Engineer: The site on this Fis family transcriptional regulator, from Gammaproteobacteria, mixes aliphatic and aromatic side chains with charged ones. How does an antibody Fv cover the greasy surface while giving those charges suitable partners?

The target is: MKKTDKKHEKAIITALTKVCDQAMETFEGFQWLTHQVDFNDISRSIKVTCVFETRAQVSHFIGSPTGGEKRKEMSRLIQSELKPLGIQLQDSFKQIKFDSEEACLEEHQGKWNHRLGNL

The starting Fv is: VH: QVQLVQSGAEVKKPGSSVKVSCKASGGIFVLRLYSWVRQAPGQGLEYLGWIYPLEGETKYNEKFKGRVTITADKSTSTAYMELSSLRSEDTAVYYCARQTKPKFFISRQTIYWGQGTMVTVSS VL: DVVMTQSPLSLPVTLGQPASISCRSSQSLLDDYDNTYLYWFQQRPGQSPRRLIYKASNRYSGVPDRFSGSGSGTDFTLKISRVEAEDVGVYYCMQLLQFPPTFGQGTKLEIK

Folding the sequences together gives this model.
């Protein structure tokens, strides 16, 4: 990893740590998040995966008018924390994903590197 | 809610072994670390080791020189700690704890504690 | 192992007054991403430890706002702005950066 990439990685993790702390207080079932990024084009490539415990929690979070508003709130939070870094998501719908530990366990034996794949 | 319920108090003789159980509820059992920490009377806290039940992976504090064994039973959502070759200085309250697995993932790193199990080693 | 040193070990405090507990680590608790792996726990008499502060300065849910944590690197502080009767107990710092996790000796807070 290049020295400048490590500096950008630190800034992204600091920003996303603030998102994680807020989400733990705000959204039922939220557990953690992770990101994938190509440092050659951060704004186009960055993907943030927000992970809940159960499939039902993800469905509720996404799939109703109330859940749809929570999804928008999480998306706004992520974008607001990345913006000061000069990172503007090109397509937040594709770049912000929602998933569950239950789904990964059932479909990928809990192996997140396999489920998340490469960019 | 996360809840960790431990087995009852034990009185043991030097040289014997003790096995303490920790039944977990609230959450997906195999996806968390289950760790063990002890506290001798009037003393501080000392970490023994952990298990990650999904993979069966364990890690132990070398201070215990292979005397500690940590296991898990996925079907009962129960973690176990066995300490062998007991000495009087092993007299302590033994706590199980549930931890977030330490990974590159961005998480709060949470610890939940069981109620403790008193183990007394005396002749 | 990372050595964690607390001071004071005994802390008598008048009700309603502030309290401050220091914790020093033998090496930095920062990871490569500026996360600080320092945690505070409260143990009330006869009870198991209760979580208070994660990553040096963040309160867990349900922890009163009179508790605050600060510091980075090797020097950390837990503050209680106004001590209540229910705050009696032993307070521990713990590091989670290096295995095995290690704890400070504890600070016994008492009402005088």
């Amino acid at each position: 990893m290049k020295k400048t990439d490590k500096k950008h990685e630190k800034a992204i993790i600091t920003a996303l740590t603030k998102v994680c702390d807020q989400a733990m207080e705000t959204f039922e079932g939220f557990q953690w998040l992770t990101h994938q990024v190509d440092f050659n084009d951060i704004s186009r490539s960055i993907k943030v995966t927000c992970v809940f415990e159960t499939r039902a929690q993800v469905s509720h979070f996404i799939g109703s008018p109330t859940g749809g508003e929570k999804r928008k709130e999480m998306s706004r939070l992520i974008q607001s924390e990345l913006k000061p870094l000069g990172i503007q998501l090109q397509d937040s719908f594709k770049q912000i994903k929602f998933d569950s530990e239950e789904a990964c366990l059932e479909e990928h034996q809990g192996k997140w590197n396999h489920r998340l794949g490469n960019l | 809610q996360v809840q960790l319920v431990q087995s009852g108090a034990e009185v043991k003789k030097p040289g014997s072994s003790v096995k303490v159980s920790c039944k977990a509820s609230g959450g997906i059992f195999v996806l968390r670390l289950y760790s063990w920490v002890r506290q001798a009377p009037g003393q501080g806290l000392e970490y023994l080791g952990w298990i990650y039940p999904l993979e069966g992976e364990t890690k132990y504090n070398e201070k215990f020189k292979g005397r500690v064994t940590i296991t898990a039973d996925k079907s009962t959502s129960t973690a176990y700690m066995e300490l062998s070759s007991l000495r009087s200085e092993d007299t302590a309250v033994y706590y199980c704890a549930r931890q977030t697995k330490p990974k590159f993932f961005i998480s709060r790193q949470t610890i939940y504690w069981g109620q403790g199990t008193m183990v007394t080693v005396s002749s | 192992d990372v050595v964690m040193t607390q001071s004071p070990l005994s802390l008598p405090v008048t009700l309603g007054q502030p309290a401050s507990i220091s914790c020093r680590s033998s090496q930095s608790l920062l990871d490569d991403y500026d996360n600080t792996y320092l945690y505070w726990f409260q143990q009330r008499p006869g009870q198991s430890p209760r979580r208070l502060i994660y990553k040096a300065s963040n309160r867990y849910s349900g922890v009163p706002d009179r508790f605050s944590g600060s510091g980075s690197g090797t020097d950390f502080t837990l503050k209680i702005s106004r001590v209540e009767a229910e705050d009696v107990g032993v307070y521990y710092c713990m590091q989670l950066l290096q295995f095995p996790p290690t704890f400070g000796q504890g600070t016994k807070l008492e009402i005088k």

Analyst: Every structure and binding verdict here comes from computation, with no measurement behind it. Antibody residues carry VH or VL, all others belong to the target, and numbering is sequential along each chain.

Initially, VH Ile106 sits against target Ile13, Leu16, Thr17, Cys20 and Leu33, with a backbone hydrogen bond to Leu33. CDR-H1 lies near target Glu53 and Glu101, and CDR-L1 near Lys10.

Engineer: What does VH p.Leu31Val do in CDR-H1?

Analyst: It outperforms the start in silico and becomes the baseline. Leucine rests against target Glu101, whereas valine meets both Glu101 and Leu105, and VH Ile28 also reaches Leu105. The shorter side chain may help the loop settle against that helix.

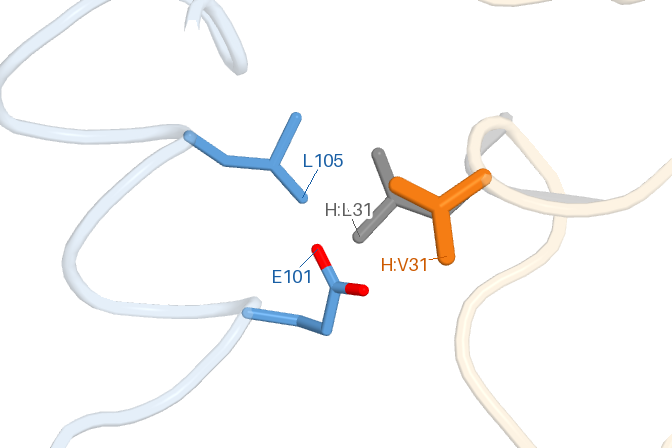
VH p.Leu31Val, with the old side chain in gray, the new one in orange, and target Glu101 and Leu105 in blue. The close-ups each come from a single predicted structure, whose polar contacts are dashed; only those that persist from model to model count as bonds in the text.

Engineer: And VL p.Asp34Gly, in CDR-L1?

Analyst: It scores level with the baseline and is not kept. Aspartate forms a salt bridge with target Lys10, which glycine only grazes. That ion pair seems to contribute little overall, perhaps because water competes for both charges.

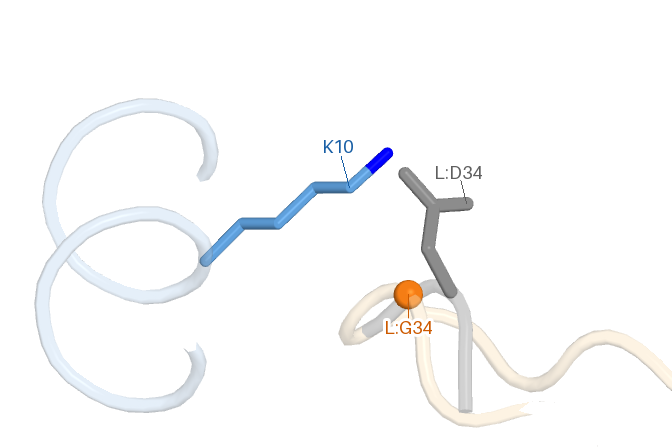
VL p.Asp34Gly beside target Lys10.

Engineer: What about combining VH p.Val31Leu, p.Phe105Tyr, p.Arg108Gly and p.Thr110Pro?

Analyst: That candidate scores far below the baseline, and its pose shifts. In CDR-H3, VH Gly108 gives up arginine's salt bridge to target Glu25 and its contact with Met24, although VH Pro110 now meets Met24. VH Tyr105 lies against Ile13 instead of Trp32 and Trp112. VH Leu31 loses Leu105, and VH Ile106 loses its backbone bond to Leu33. No single mutation can take the blame.

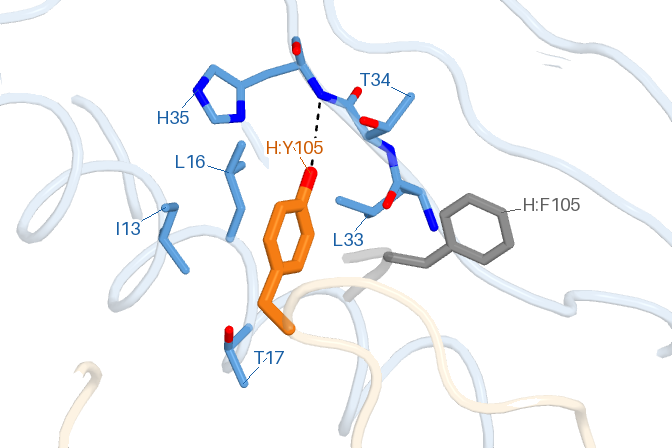
VH p.Phe105Tyr, with the old binder laid onto the new pose, near target Ile13, Leu16, Thr17 and Leu33.

Engineer: How does VH p.Phe105Gly fare alone?

Analyst: Predicted binding is about unchanged, so the baseline stays. The ring's contacts with target Trp32 and Trp112 disappear, but neighboring VH Phe104 moves onto Trp32, which plausibly compensates.

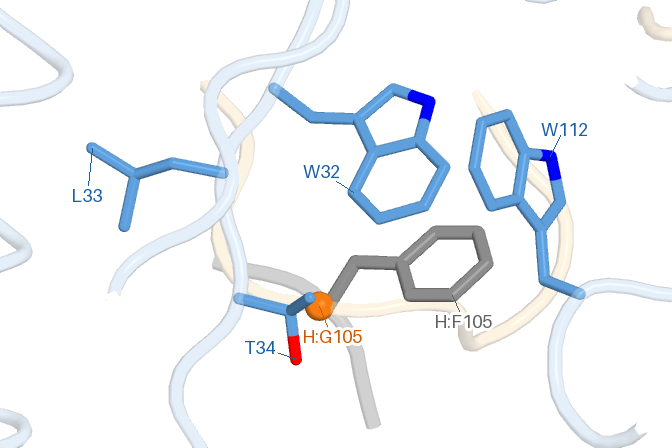
VH p.Phe105Gly with target Trp32, Leu33, Thr34 and Trp112.

Engineer: Suppose the mutations are VH p.Val31Leu, p.Glu55Asp, p.Pro102Tyr and p.Arg108Gly.

Analyst: Together they are expected to reduce affinity sharply. VH Gly108 cannot pair with target Glu25 and only brushes Met24. VH Leu31 keeps Glu101 and Leu105 here, but VH Ile28 and VH Leu54 lose Leu105, and VL Ser61 loses a hydrogen bond to Glu25. VH positions 55 and 102 make no lasting contact before or after. Removing the arginine is a plausible cause, though it is not isolated.

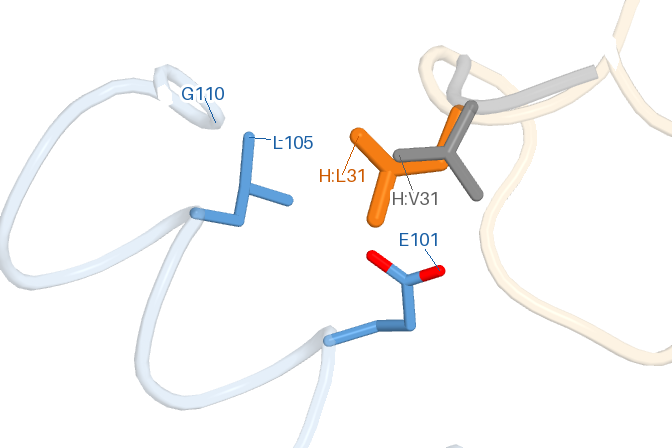
VH p.Val31Leu with target Glu101, Leu105 and Gly110.

Engineer: What happens with VH p.Val31Trp?

Analyst: It underperforms severely in silico. Valine fits against target Glu101 and Leu105, while the tryptophan candidate cannot be placed reliably. The indole may be too bulky, but there are no dependable contacts to confirm that.

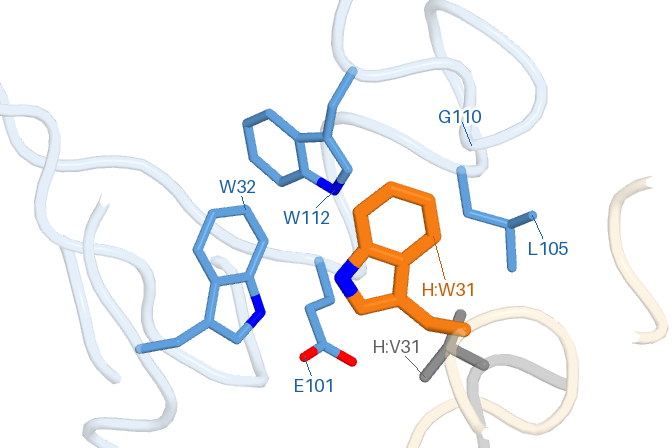
VH p.Val31Trp with target Trp32, Glu101, Leu105 and Trp112.

Engineer: And VH p.Gly27Gln, in the same loop?

Analyst: It roughly ties with the baseline and is set aside. Glutamine rests against target Glu53, which glycine hardly reaches, while the VL Ser61 hydrogen bond to Glu25 disappears. Added contact need not bring a net gain.

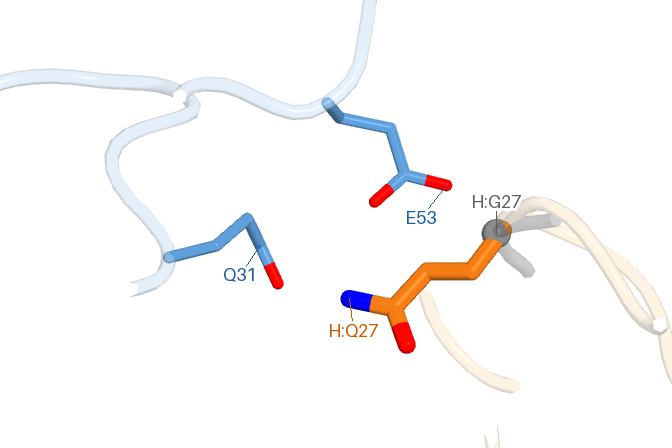
VH p.Gly27Gln near target Gln31 and Glu53.

Engineer: Take VH p.Arg32Glu, p.Phe104Pro and p.Ser107Gly with VL p.Tyr54Asp.

Analyst: This set is predicted to impair binding greatly. In the baseline, VH Arg32 hydrogen-bonds to target Gln31 and pairs with Glu53; glutamate does neither. VL Asp54, in the framework, puts a negative charge near Asp21. VH positions 104 and 107 remain marginal contacts, while VH Ile28 and VH Val31 lose Leu105, and a backbone bond to Glu53 passes from VH Ile28 to VH Gly27. Placing acids near acids probably contributes.

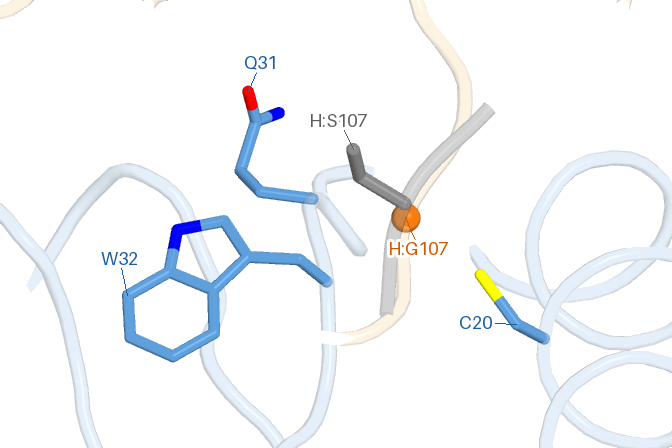
VH p.Ser107Gly with target Cys20, Gln31 and Trp32.

Engineer: What about VH p.Phe104Tyr by itself?

Analyst: It makes no appreciable difference in silico, so phenylalanine stays. The original ring only skims target Thr34, and tyrosine finds no stable partner for its ring or hydroxyl.

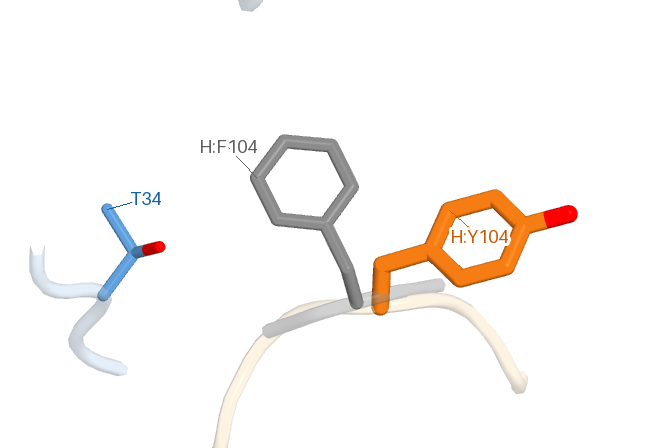
VH p.Phe104Tyr near target Thr34.

Engineer: How about VH p.Phe104Thr and p.Phe105Ile with VL p.Tyr33His and p.Asn58Arg?

Analyst: The candidate scores below the baseline. VH Ile105 keeps target Trp32 but loses Trp112, VL His33 keeps Ile13 but loses Lys10, and VH Thr104 makes no persistent contact. VL Arg58, in CDR-L2, gains a salt bridge to Asp21, apparently too little to offset the reduced packing.

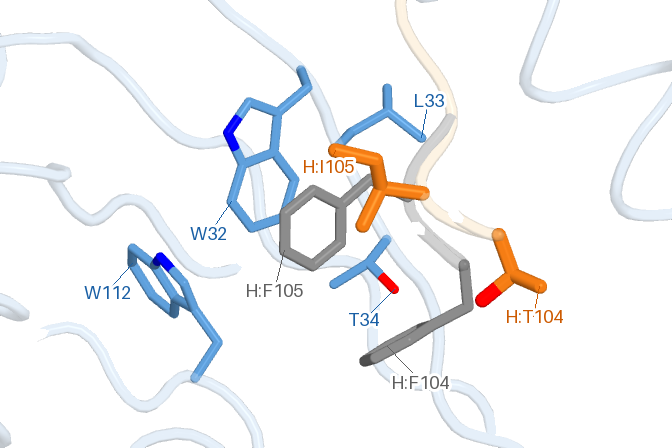
VH p.Phe105Ile and p.Phe104Thr with target Trp32, Leu33, Thr34 and Trp112.

Engineer: And VH p.Phe104Tyr and p.Ser107Ala with VL p.Asp32Glu and p.Tyr37Glu?

Analyst: This combination is expected to enhance affinity, and all four mutations enter the baseline. Their own contacts hardly change: VH Tyr104 skims target Thr34, VH Ala107 brushes Cys20, Gln31 and Trp32, VL Glu32 grazes Lys10, and VL Glu37 has no firm partner.

The gains appear at target Asp21. VH Arg108 adds a salt bridge to it and a hydrogen bond to its backbone, and VL Tyr54 hydrogen-bonds to it too. The effect looks indirect and cannot be assigned to one mutation.

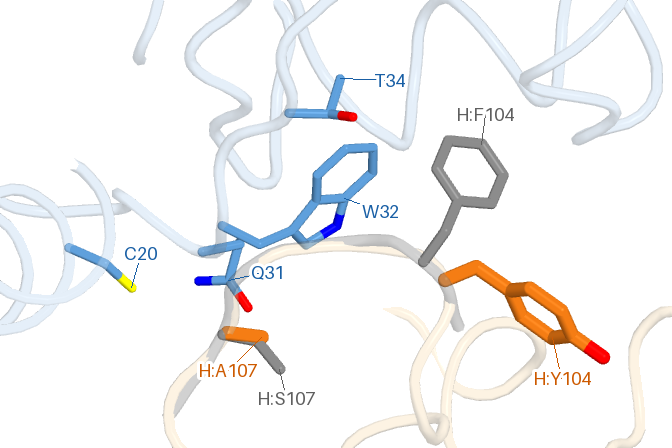
VH p.Ser107Ala and p.Phe104Tyr with target Cys20, Gln31, Trp32 and Thr34.

Engineer: What does VH p.Leu54Met do in CDR-H2?

Analyst: It underperforms the new baseline in silico. Both side chains lie against target Gly110, so local contacts do not explain the result. The hydrogen bond from VL Tyr54 to Asp21 is lost, which may contribute.

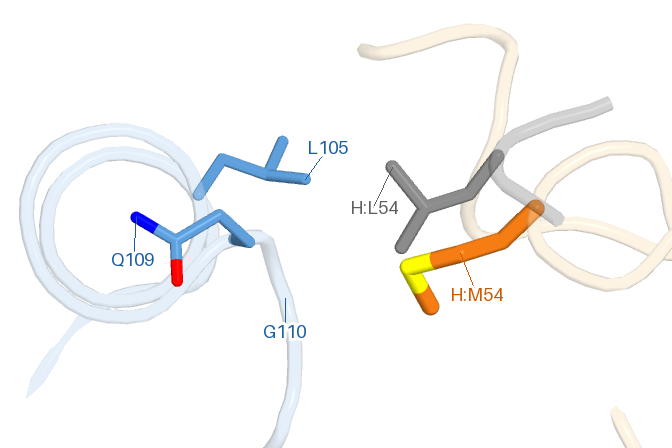
VH p.Leu54Met with target Leu105, Gln109 and Gly110.

Engineer: Consider VH p.Gly27Tyr, p.Val31Leu, p.Ile106Leu and p.Arg108Gln.

Analyst: A large loss of affinity is predicted. VH Leu106 retains target Leu16 and Leu33, including the backbone bond, but loses Ile13, Thr17 and Cys20. VH Gln108 still meets Met24 but gives up the bonds to Asp21 and Glu25. Contacts at VH positions 27 and 31 are unchanged, while VH Leu54 leaves Gly110. Isoleucine's branching and arginine's charge may both matter, though their effects cannot be separated.

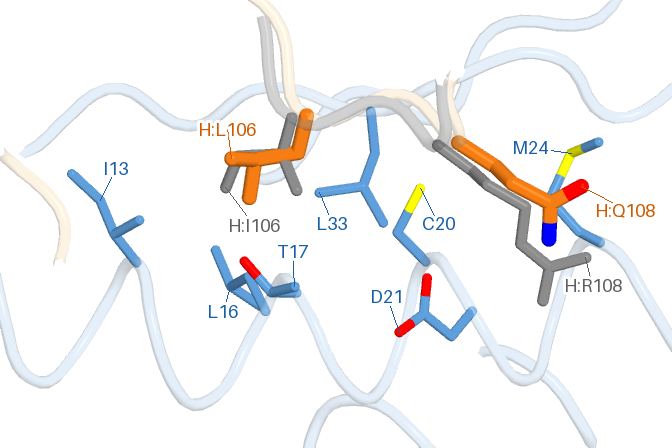
VH p.Ile106Leu and p.Arg108Gln with target Ile13, Leu16, Thr17, Cys20, Asp21, Met24 and Leu33.

Engineer: How does VH p.Arg32Gln compare?

Analyst: It is predicted to impair binding. Glutamine loses the salt bridge to target Glu53 and the hydrogen bond to Gln31. VH Gly27 gains a backbone bond to Glu53, but VH Arg108 loses its bonds to Asp21. This lone mutation suggests that arginine's charge and reach matter here.

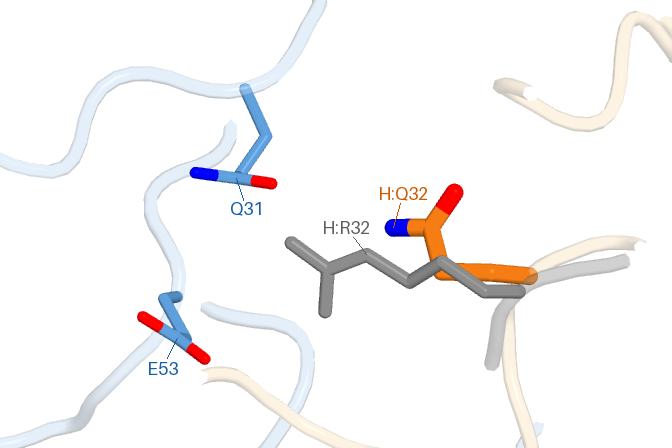
VH p.Arg32Gln with target Gln31 and Glu53.

Engineer: What of VH p.Leu54Asn, p.Phe105Val and p.Ala107Asp with VL p.Tyr54Asn?

Analyst: They score far below the baseline. VH Asn54 trades contact with target Gly110 for a hydrogen bond to the Gln109 backbone. VH Val105 meets Ile13 instead of Trp32, Thr34 and Trp112, and VL Asn54 loses tyrosine's hold on Asp21. VH Asp107 brings a charge near Cys20 and Trp32 with no evident partner. Lost packing and the cost of shedding water could both contribute.

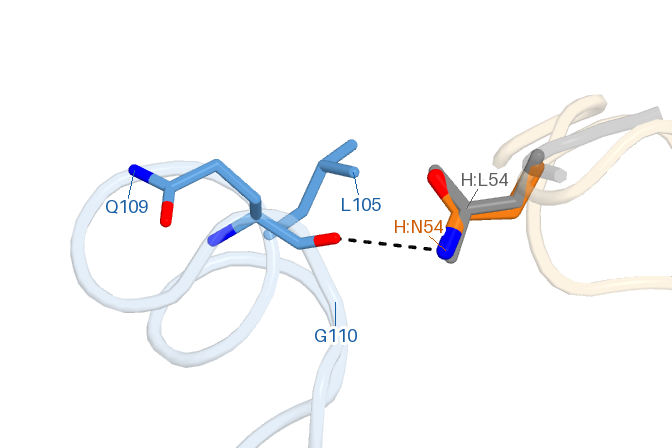
VH p.Leu54Asn with target Leu105, Gln109 and Gly110.

Engineer: And VH p.Phe105Gly on the current baseline?

Analyst: Here it is predicted to improve binding, and it is kept. Phenylalanine covers target Trp32, Thr34 and Trp112, whereas glycine makes only glancing contact. VH Tyr104 takes over, lying against both tryptophans and forming a backbone hydrogen bond to Thr34. Glycine probably gives it the room or flexibility to do so. The same mutation is neutral on the earlier baseline, so its benefit seems to depend on the intervening mutations, plausibly the tyrosine.

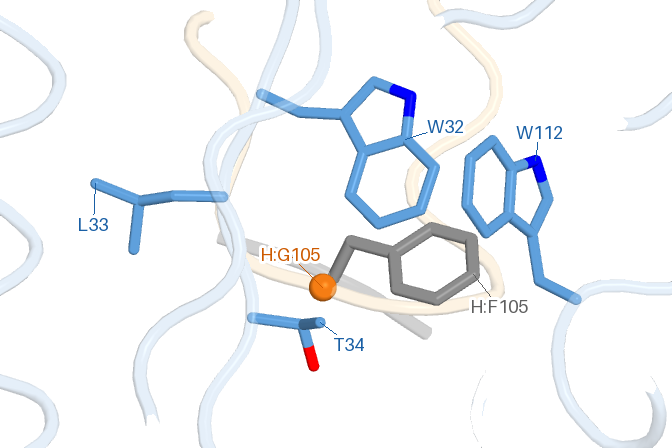
VH p.Phe105Gly beside target Trp32, Leu33, Thr34 and Trp112.

Engineer: Which design comes out best overall?

Analyst: That one, which scores far above the start and has a confidently predicted interface. It carries VH p.Leu31Val, p.Phe104Tyr, p.Phe105Gly and p.Ser107Ala, with VL p.Asp32Glu and p.Tyr37Glu.

Its sequence is: VH: QVQLVQSGAEVKKPGSSVKVSCKASGGIFVVRLYSWVRQAPGQGLEYLGWIYPLEGETKYNEKFKGRVTITADKSTSTAYMELSSLRSEDTAVYYCARQTKPKYGIARQTIYWGQGTMVTVSS VL: DVVMTQSPLSLPVTLGQPASISCRSSQSLLDEYDNTELYWFQQRPGQSPRRLIYKASNRYSGVPDRFSGSGSGTDFTLKISRVEAEDVGVYYCMQLLQFPPTFGQGTKLEIK

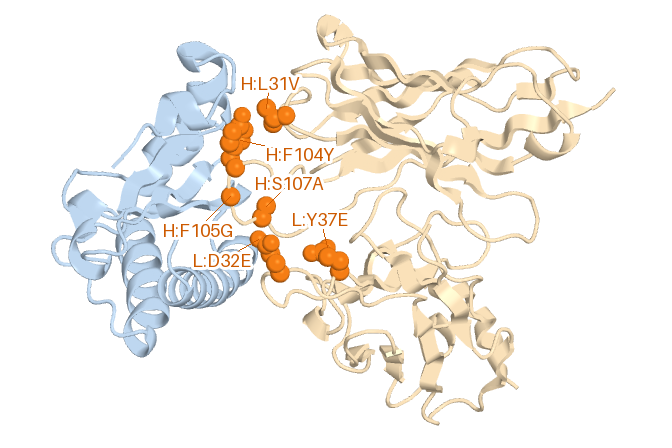
The whole final complex, with the target in pale blue, the binder in pale orange, and side chains that differ from the start as orange spheres.

Engineer: So what does this target want from a binder?

Analyst: The predictions favor a hydrophobic center flanked by partners for the target's acids. At the center, VH Ile106 fits between the helix bearing Ile13 and the strand bearing Leu33. An aromatic ring covers Trp32 and Trp112, best supplied by VH Tyr104 beside VH Gly105. Compact VH Val31 joins VH Ile28, VH Val30 and VH Leu54 around Leu105.

For the acids, they favor VH Arg32 at Glu53, VH Arg108 at Asp21 and Glu25, and VL Tyr54 hydrogen-bonding to Asp21. The salt bridge from VL Asp34 to Lys10 appears dispensable.

Single mutations argue against tryptophan at VH 31, glutamine at VH 32 and methionine at VH 54. Less directly, the combinations argue against removing VH Arg108, reshaping VH Ile106, leaving the target's tryptophans uncovered, or setting acidic side chains against its carboxylates.